# Designing a minibinder against an Hpt domain-containing protein

The target was an Hpt domain-containing protein from an unclassified Roseinatronobacter.

Target sequence: MTSEVLDHETLAALLEAGGIEIAAALAEQLTNDFTRIHDSADAQISRLDLGEKPDFKAIHMIAHEMKGLALTIGAHKLADVSLRAEVLARDKDGEALASHLPEFTALCDRVRDALEQSIESLIT

Starting binder sequence: MSSSSSGAAELFRLILFMMKTMGLSKKAMEIYVKALEKMLDTYEKDNAFGIDYSEEREMLNEMKELVEKA

Computed backbone of the complex, before any changes:
């Protein structure tokens, strides 16, 4: 259910403000941003799985960027989860981060799926 | 390379470009500026690692000028 993870009214207002051509370009950019951030988080999870020290600065930057993006498009659960990841990275809590990051990336995937569905219904 | 070229910068560049080239209404531009200002305010708040958002701020200021002219 896309409404649980993404506020479709907020997203539609943003995408539709400038017309259909702008909606398509903006939707593509948002999808690219989500993919880039998700892949960056996956890379950090892989580092932790290999026993490397957490890169707290990188993790903070990833979570920080996603928090702002999520709030903008109406992904409020993702924004909350991003804030938690951001705080854990700032406080250098590696054990909590290792537990939390998989939840962060899973929610990113759900929001990305919801975004794709919303875009599809908008331009169809 | 003093600043991270985040996806935020690319999003800001896209929206600024569209505002300059695509004949957006004042209301549409206000919607984009409101959204991007909230995003940028979020990024600048609690910026524990000192990420440089000056480029995004400059673009937002330019967008605000476009809204005022509309």
């Amino acid at each position: 259910m896309t409404s649980e993870v993404l506020d479709h009214e907020t997203l539609a207002a943003l995408l539709e403000a400038g017309g259909i051509e702008i909606a398509a370009a903006l939707a593509e950019q948002l999808t690219n941003d989500f993919t880039r951030i998700h892949d960056s988080a996956d890379a950090q999870i892989s580092r932790l799985d290999l026993g490397e020290k957490p890169d707290f600065k990188a993790i903070h930057m990833i979570a920080h960027e996603m928090k702002g993006l999520a709030l903008t498009i109406g992904a409020h659960k993702l924004a909350d989860v991003s804030l938690r990841a951001e705080v854990l990275a700032r406080d250098k809590d590696g054990e909590a981060l290792a537990s939390h990051l998989p939840e962060f990336t899973a929610l990113c995937d759900r929001v990305r799926d919801a975004l794709e569905q919303s875009i599809e219904s908008l331009i169809t | 390379m003093s600043s991270s070229s985040s996806g935020a910068a690319e999003l800001f560049r896209l929206i600024l470009f569209m505002m300059k080239t695509m004949g957006l209404s004042k209301k549409a531009m206000e919607i984009y500026v409101k959204a991007l200002e909230k995003m940028l305010d979020t990024y600048e708040k609690d910026n524990a690692f000192g990420i440089d958002y000056s480029e995004e701020r400059e673009m937002l200021n330019e967008m605000k000028e476009l809204v005022e002219k509309a």

All structures and outcomes here were computed predictions, untested by experiment.

## Candidate 1: p.Ala8Asp/p.Ala28Trp

Binder Ala8 grazed target Arg36 and Glu65, while binder Ala28 packed against target Ala17. The predicted effect of the pair on binding was strongly negative. No reliable pose emerged. Tryptophan may have crowded target Ala17, or aspartate repelled target Glu65, but neither was tested alone. The starting design remained the baseline.

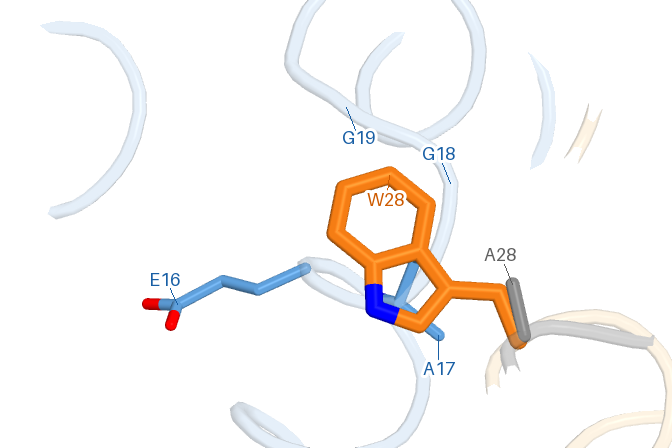
Binder p.Ala28Trp overlaid on the earlier pose, with the old side chain gray, the new one orange, and target residues including Ala17 and Gly18 blue. Only one of the repeated predictions is pictured each time, with dashes for its possible hydrogen bonds; the text goes by what most predictions agree on, which may be fewer bonds.

## Candidate 2: p.Met18Phe

Met18, in the binder's first helix, rested on target Ile22. The binder with p.Met18Phe was a stronger predicted hit and became the baseline. The ring kept that contact and reached target Ala25. A more hydrophobic, less flexible side chain probably suited this nonpolar patch.

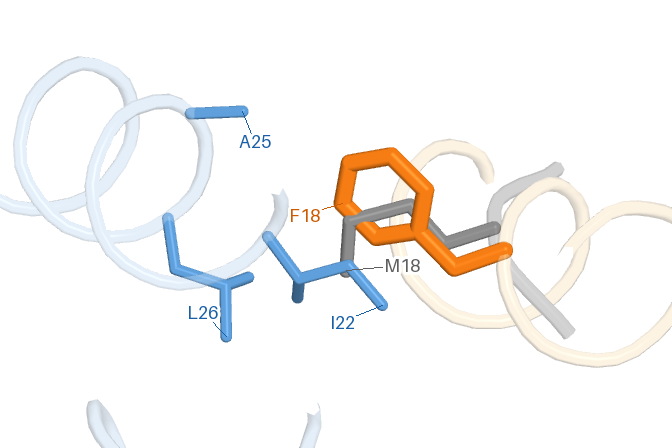
Binder p.Met18Phe beside target Ile22, Ala25 and Leu26.

## Candidate 3: p.Leu11Ser

Leu11, also in the binder's first helix, lay against target Gln29 and Leu30. Its replacement was flagged for a possible large loss of predicted affinity and discarded. Serine hydrogen-bonded to target Asp33, which apparently could not repay the loss of leucine's nonpolar packing.

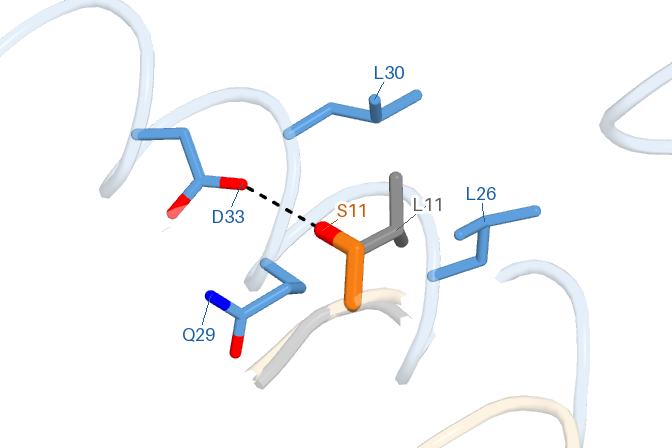
Binder p.Leu11Ser near target Gln29, Leu30 and Asp33.

## Candidate 4: p.Thr42Ser

Thr42, in the binder's second helix, contacted target Lys67 and Leu71. The modelled effect on binding was positive, and p.Thr42Ser was kept. Serine only brushed target His64, Lys67, Gly68 and Leu71. Removing a methyl group may have eased crowding, though no new packing explained the gain.

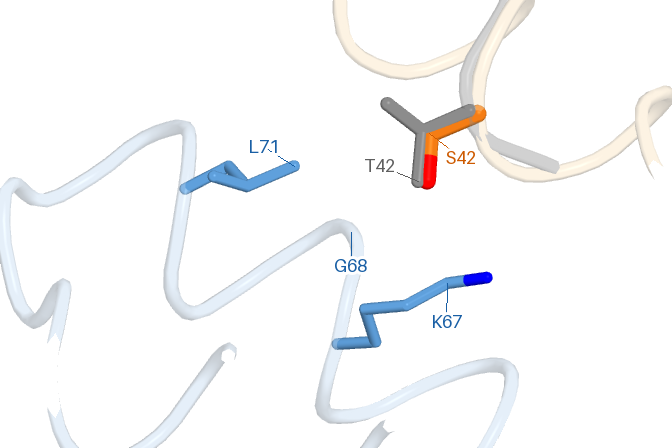
Binder p.Thr42Ser with target Lys67, Gly68 and Leu71.

## Candidate 5: p.Phe18Ile/p.Ile51Val

Binder Phe18 covered target Ile22 and Ala25, and binder loop residue Ile51 met target Met61. With both replacements, the binder was a predicted hit comparable to the baseline, which stood. Ile18 retained only the Ile22 contact, and Val51 still met Met61. Binder Leu14 and Tyr32 gained packing on target Leu26, while binder Leu24 lost target Ile22. These shifts may have balanced out, suggesting that reaching Ala25 was not essential.

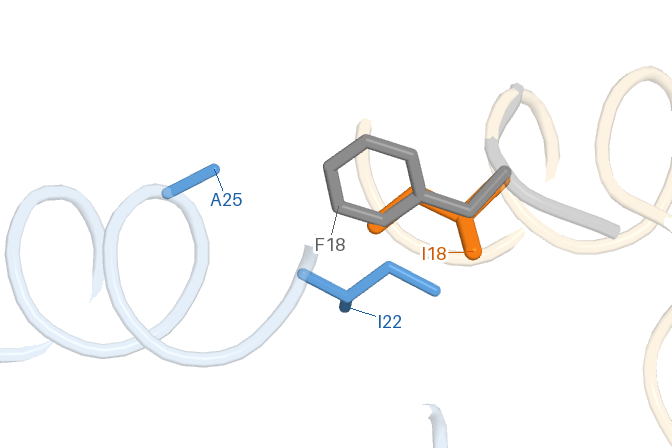
Binder p.Phe18Ile beside target Ile22 and Ala25.

## Candidate 6: p.Leu11Ser

In the baseline now carrying Ser42, binder Leu11 still touched target Gln29 and Leu30. The prediction flagged a possible large affinity loss, and the replacement was dropped. Serine again bonded to target Asp33, and binder Met39 gained contact with target Thr72. Neither seemed to compensate for the missing leucine.

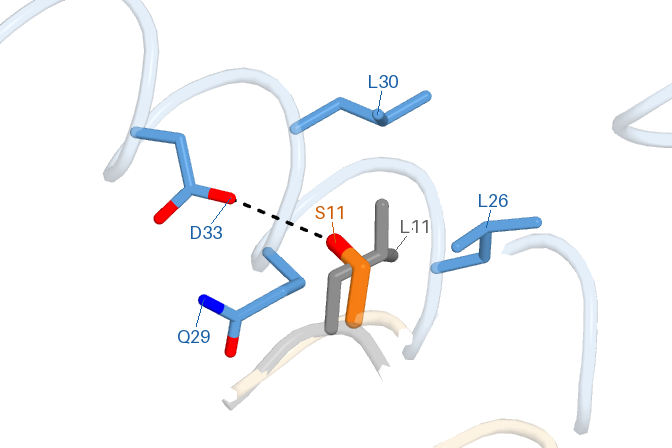
Binder p.Leu11Ser among target Leu26, Gln29, Leu30 and Asp33.

## Candidate 7: p.Met39Gly/p.Phe49Tyr

Met39, in the binder's second helix, sat on target Gly68 and Leu69; binder loop residue Phe49 lay against target Lys57 and His60. The computed effect on binding was positive, and both replacements joined the baseline. Gly39 scarcely reached the target, while Tyr49 kept both ring contacts. Binder Ala35 gained packing on target Thr72, although binder Gly7, Tyr43 and Ala48 lost contacts. Less bulk may have let the helix settle, or tyrosine may have suited its polar neighbours; the credit could not be assigned.

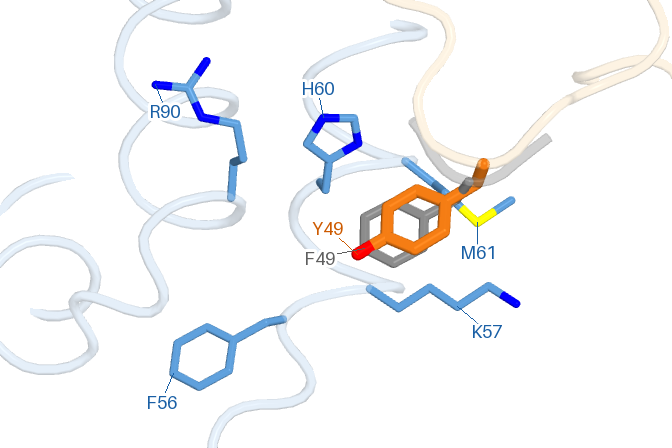
Binder p.Phe49Tyr near target Lys57, His60 and Met61.

## Candidate 8: p.Leu14Phe/p.Ile31Leu

The binder's first-helix Leu14 contacted target Leu26 and Gln29, and its second-helix Ile31 contacted target Ala13 and Ala17. The binder with this pair was a weaker predicted hit than the baseline and was set aside. Phe14 shifted to target Ala25 and Leu26, and Leu31 only skimmed the two alanines. Binder Ala35 gained target Leu14, but binder Leu11 lost target Gln29. Either change of shape could have disturbed the fit.

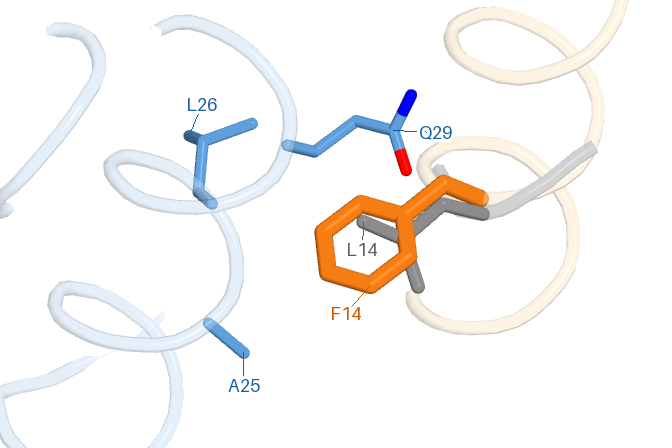
Binder p.Leu14Phe with target Ala25, Leu26 and Gln29.

## Candidate 9: p.Gly7Lys/p.Met22Lys

In the binder's loops, Gly7 grazed target Asp33, Arg36 and Glu65, and Met22 leaned on target Ile22. The pair was flagged as possibly making no difference to predicted affinity and was not kept. Lys7 packed against Glu65 without a modelled salt bridge. Lys22 still touched Ile22, its aliphatic stem perhaps standing in for methionine.

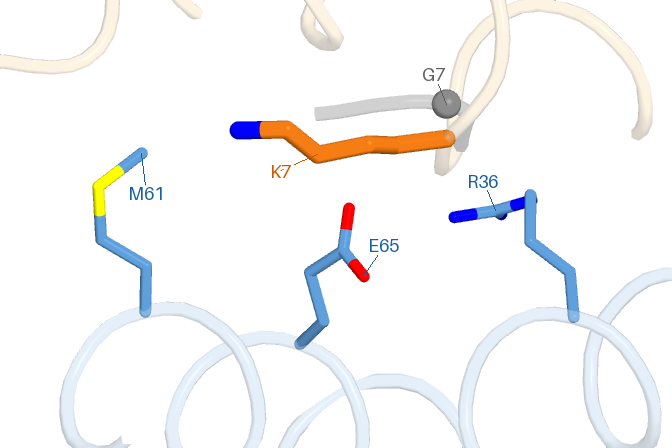
Binder p.Gly7Lys near target Arg36, Met61 and Glu65.

## Candidate 10: p.Leu36Ile

Leu36, in the binder's second helix, made only glancing contact with target Thr72. The predicted effect on binding was negative, so leucine stayed. Isoleucine made the same faint contact, leaving the loss unexplained at the interface. Its beta-branching may have suited the helix less well.

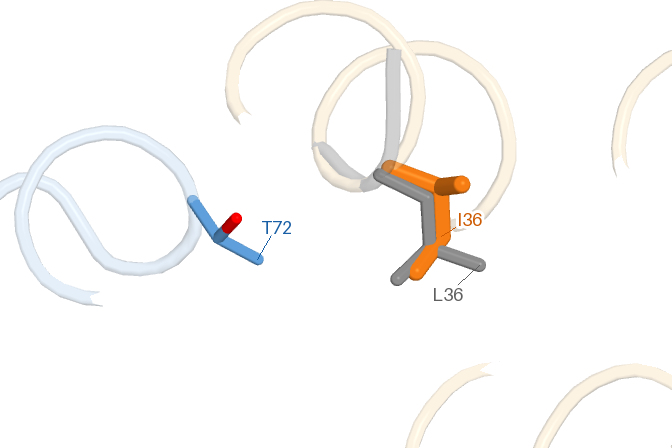
Binder p.Leu36Ile beside target Thr72.

## Candidate 11: p.Ile51Ser

Binder Ile51 rested on target Met61. The binder with p.Ile51Ser was a comparable predicted hit, leaving the baseline unchanged. Serine hardly reached Met61, suggesting that this loop contact contributed little.

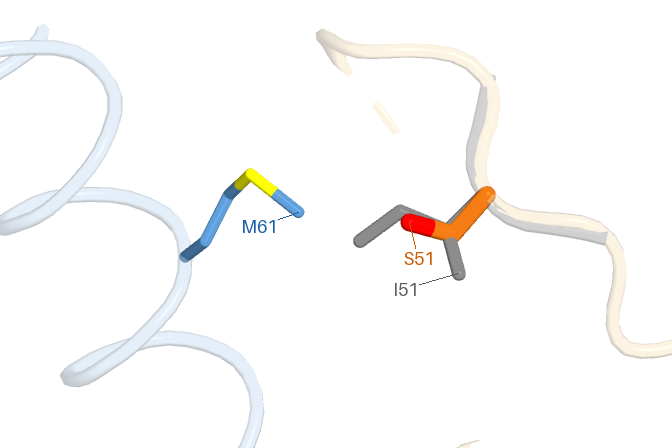
Binder p.Ile51Ser beside target Met61.

## Candidate 12: p.Gly7Ala/p.Leu36Glu

Binder Gly7 lightly touched target Asp33, Arg36 and Glu65, as binder Leu36 did target Thr72. The pair was flagged for a possible loss of predicted affinity and rejected. Ala7 packed against Asp33 and Glu65, with a backbone hydrogen bond to the latter, while Glu36 remained marginal. Binder Asp46 gained a salt bridge to target Lys67, and binder Tyr53 a hydrogen bond to target His64. These additions did not explain the decline. Losing Leu36 was a plausible cause, given candidate 10, but was not isolated here.

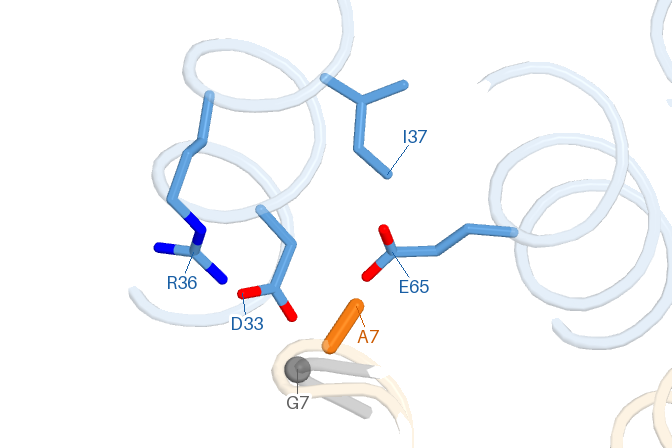
Binder p.Gly7Ala among target Asp33, Arg36 and Glu65.

## Candidate 13: p.Asp46Ser/p.Tyr49Val

Binder loop residue Asp46 skimmed target His64 and Glu86, while binder Tyr49 lay on target Lys57 and His60. The modelled effect on binding was negative, and neither replacement was retained. Ser46 stayed peripheral; Val49 left Lys57 and contacted target His60, Met61 and His64. Losing the broad aromatic face may have mattered, as may losing the aspartate's charge.

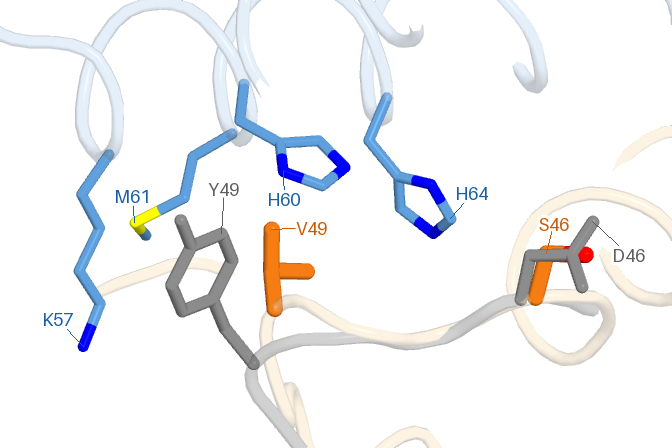
Binder p.Asp46Ser/p.Tyr49Val with target Lys57, His60, Met61 and His64.

## Candidate 14: p.Ala8Gly

Ala8, early in the binder's first helix, just reached target Glu65. The binder with p.Ala8Gly was a comparable predicted hit, and the baseline stood. Glycine kept the faint contact, so the methyl group appeared dispensable.

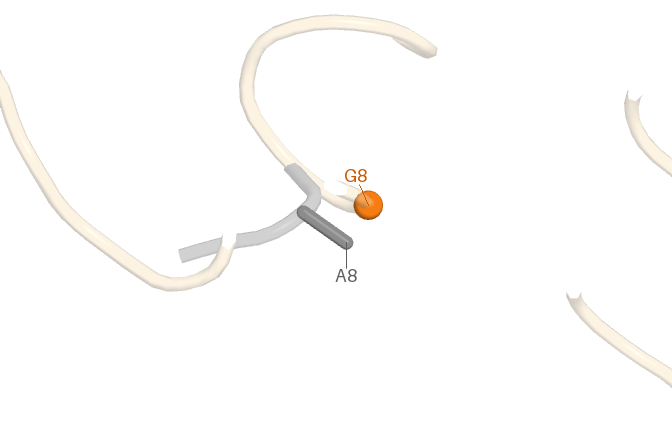
Binder p.Ala8Gly, with no target residue near enough to draw.

## Candidate 15: p.Ser6Thr

Ser6, in the binder's N-terminal loop, had no persistent target contact. The replacement was flagged as possibly neutral for predicted affinity and was not adopted. Threonine only brushed target Arg36 and Glu65, probably too lightly to matter.

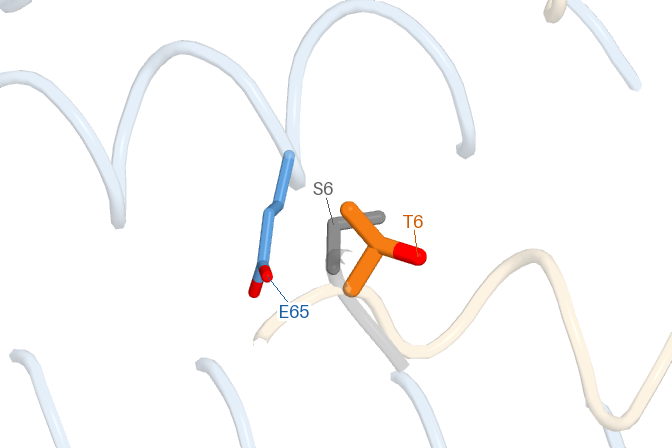
Binder p.Ser6Thr near target Glu65.

## Candidate 16: p.Ile31Val/p.Lys38Leu

On the binder's second helix, Ile31 packed against target Ala13 and Ala17, and Lys38 grazed target Leu71. The computed effect on binding was neutral, so the baseline remained. Val31 contacted target Leu14 and Ala17, while Leu38 stayed marginal. Valine, beta-branched like isoleucine, apparently preserved enough packing.

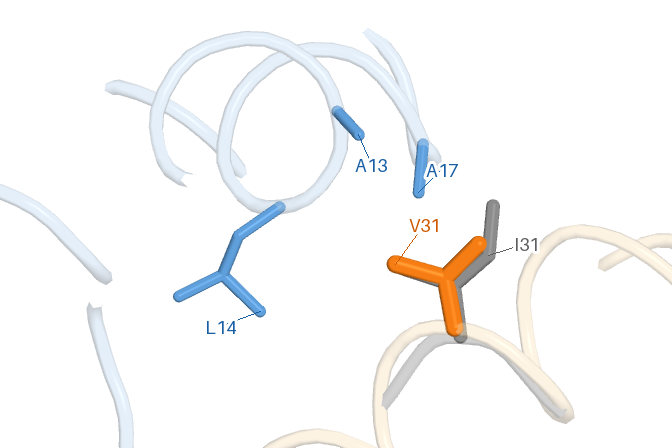
Binder p.Ile31Val with target Ala13, Leu14 and Ala17.

## Candidate 17: p.Leu11Tyr

Binder Leu11 sat against target Gln29 and Leu30. The binder with p.Leu11Tyr was a weaker predicted hit than the baseline and was discarded. Tyrosine packed against target Gln29, Leu30, Asp33 and Leu69, hydrogen-bonding to Asp33 and the backbones of Gln29 and Leu30. Binder Tyr32 and Tyr43 gained contacts, but binder Leu14 lost target Gln29. Accommodating a large ring and its hydroxyl probably cost more than the new contacts returned.

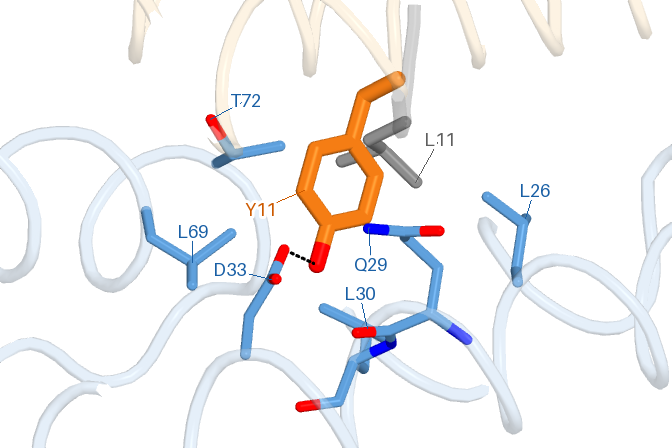
Binder p.Leu11Tyr among target Gln29, Leu30, Asp33 and Leu69.

## The resulting design

The best design was candidate 7, carrying p.Met18Phe/p.Met39Gly/p.Thr42Ser/p.Phe49Tyr. It was predicted to bind far better than the start, with a confidently modelled interface.

Final binder sequence: MSSSSSGAAELFRLILFFMKTMGLSKKAMEIYVKALEKGLDSYEKDNAYGIDYSEEREMLNEMKELVEKA

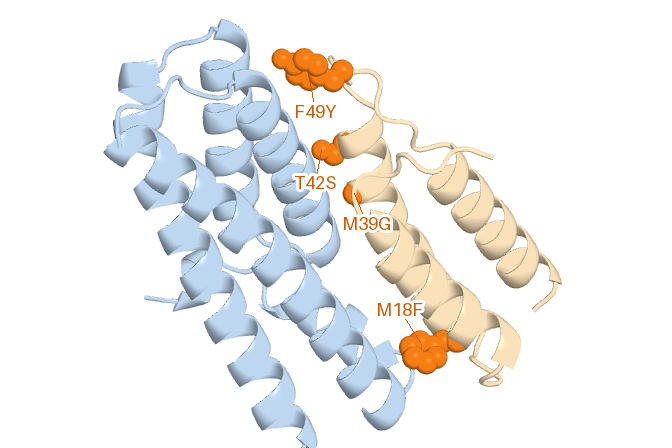
The final complex, with the target pale blue, the binder pale orange, and side chains differing from the start as orange spheres.

## What the target wanted from a binder

The predictions favored a largely hydrophobic face. Binder Leu11, Leu14, Ile15 and Phe18 covered the target helix from Ile22 to Leu30. Position 11 did best with leucine, and position 18 with phenylalanine, although isoleucine was comparable within a pair. Binder Ala28, Ile31 and Tyr32 surrounded target Ala17, where paired replacements suggested keeping position 28 small and position 31 beta-branched.

Binder Tyr32 and Tyr43, never varied, hydrogen-bonded to the target backbone. Nearer target Gly68, the predictions favored serine over threonine at binder position 42, and glycine at 39 when combined with tyrosine at 49, whose ring lay on target Lys57 and His60. Binder positions 6, 8 and 51 tolerated the small side chains tried there singly.

The predictions disfavored serine or tyrosine at binder position 11, replacing binder Leu36, and the pairs that enlarged positions 14 or 28 or removed the ring at 49. Overall, they favored well-fitting nonpolar side chains over additional hydrogen bonds.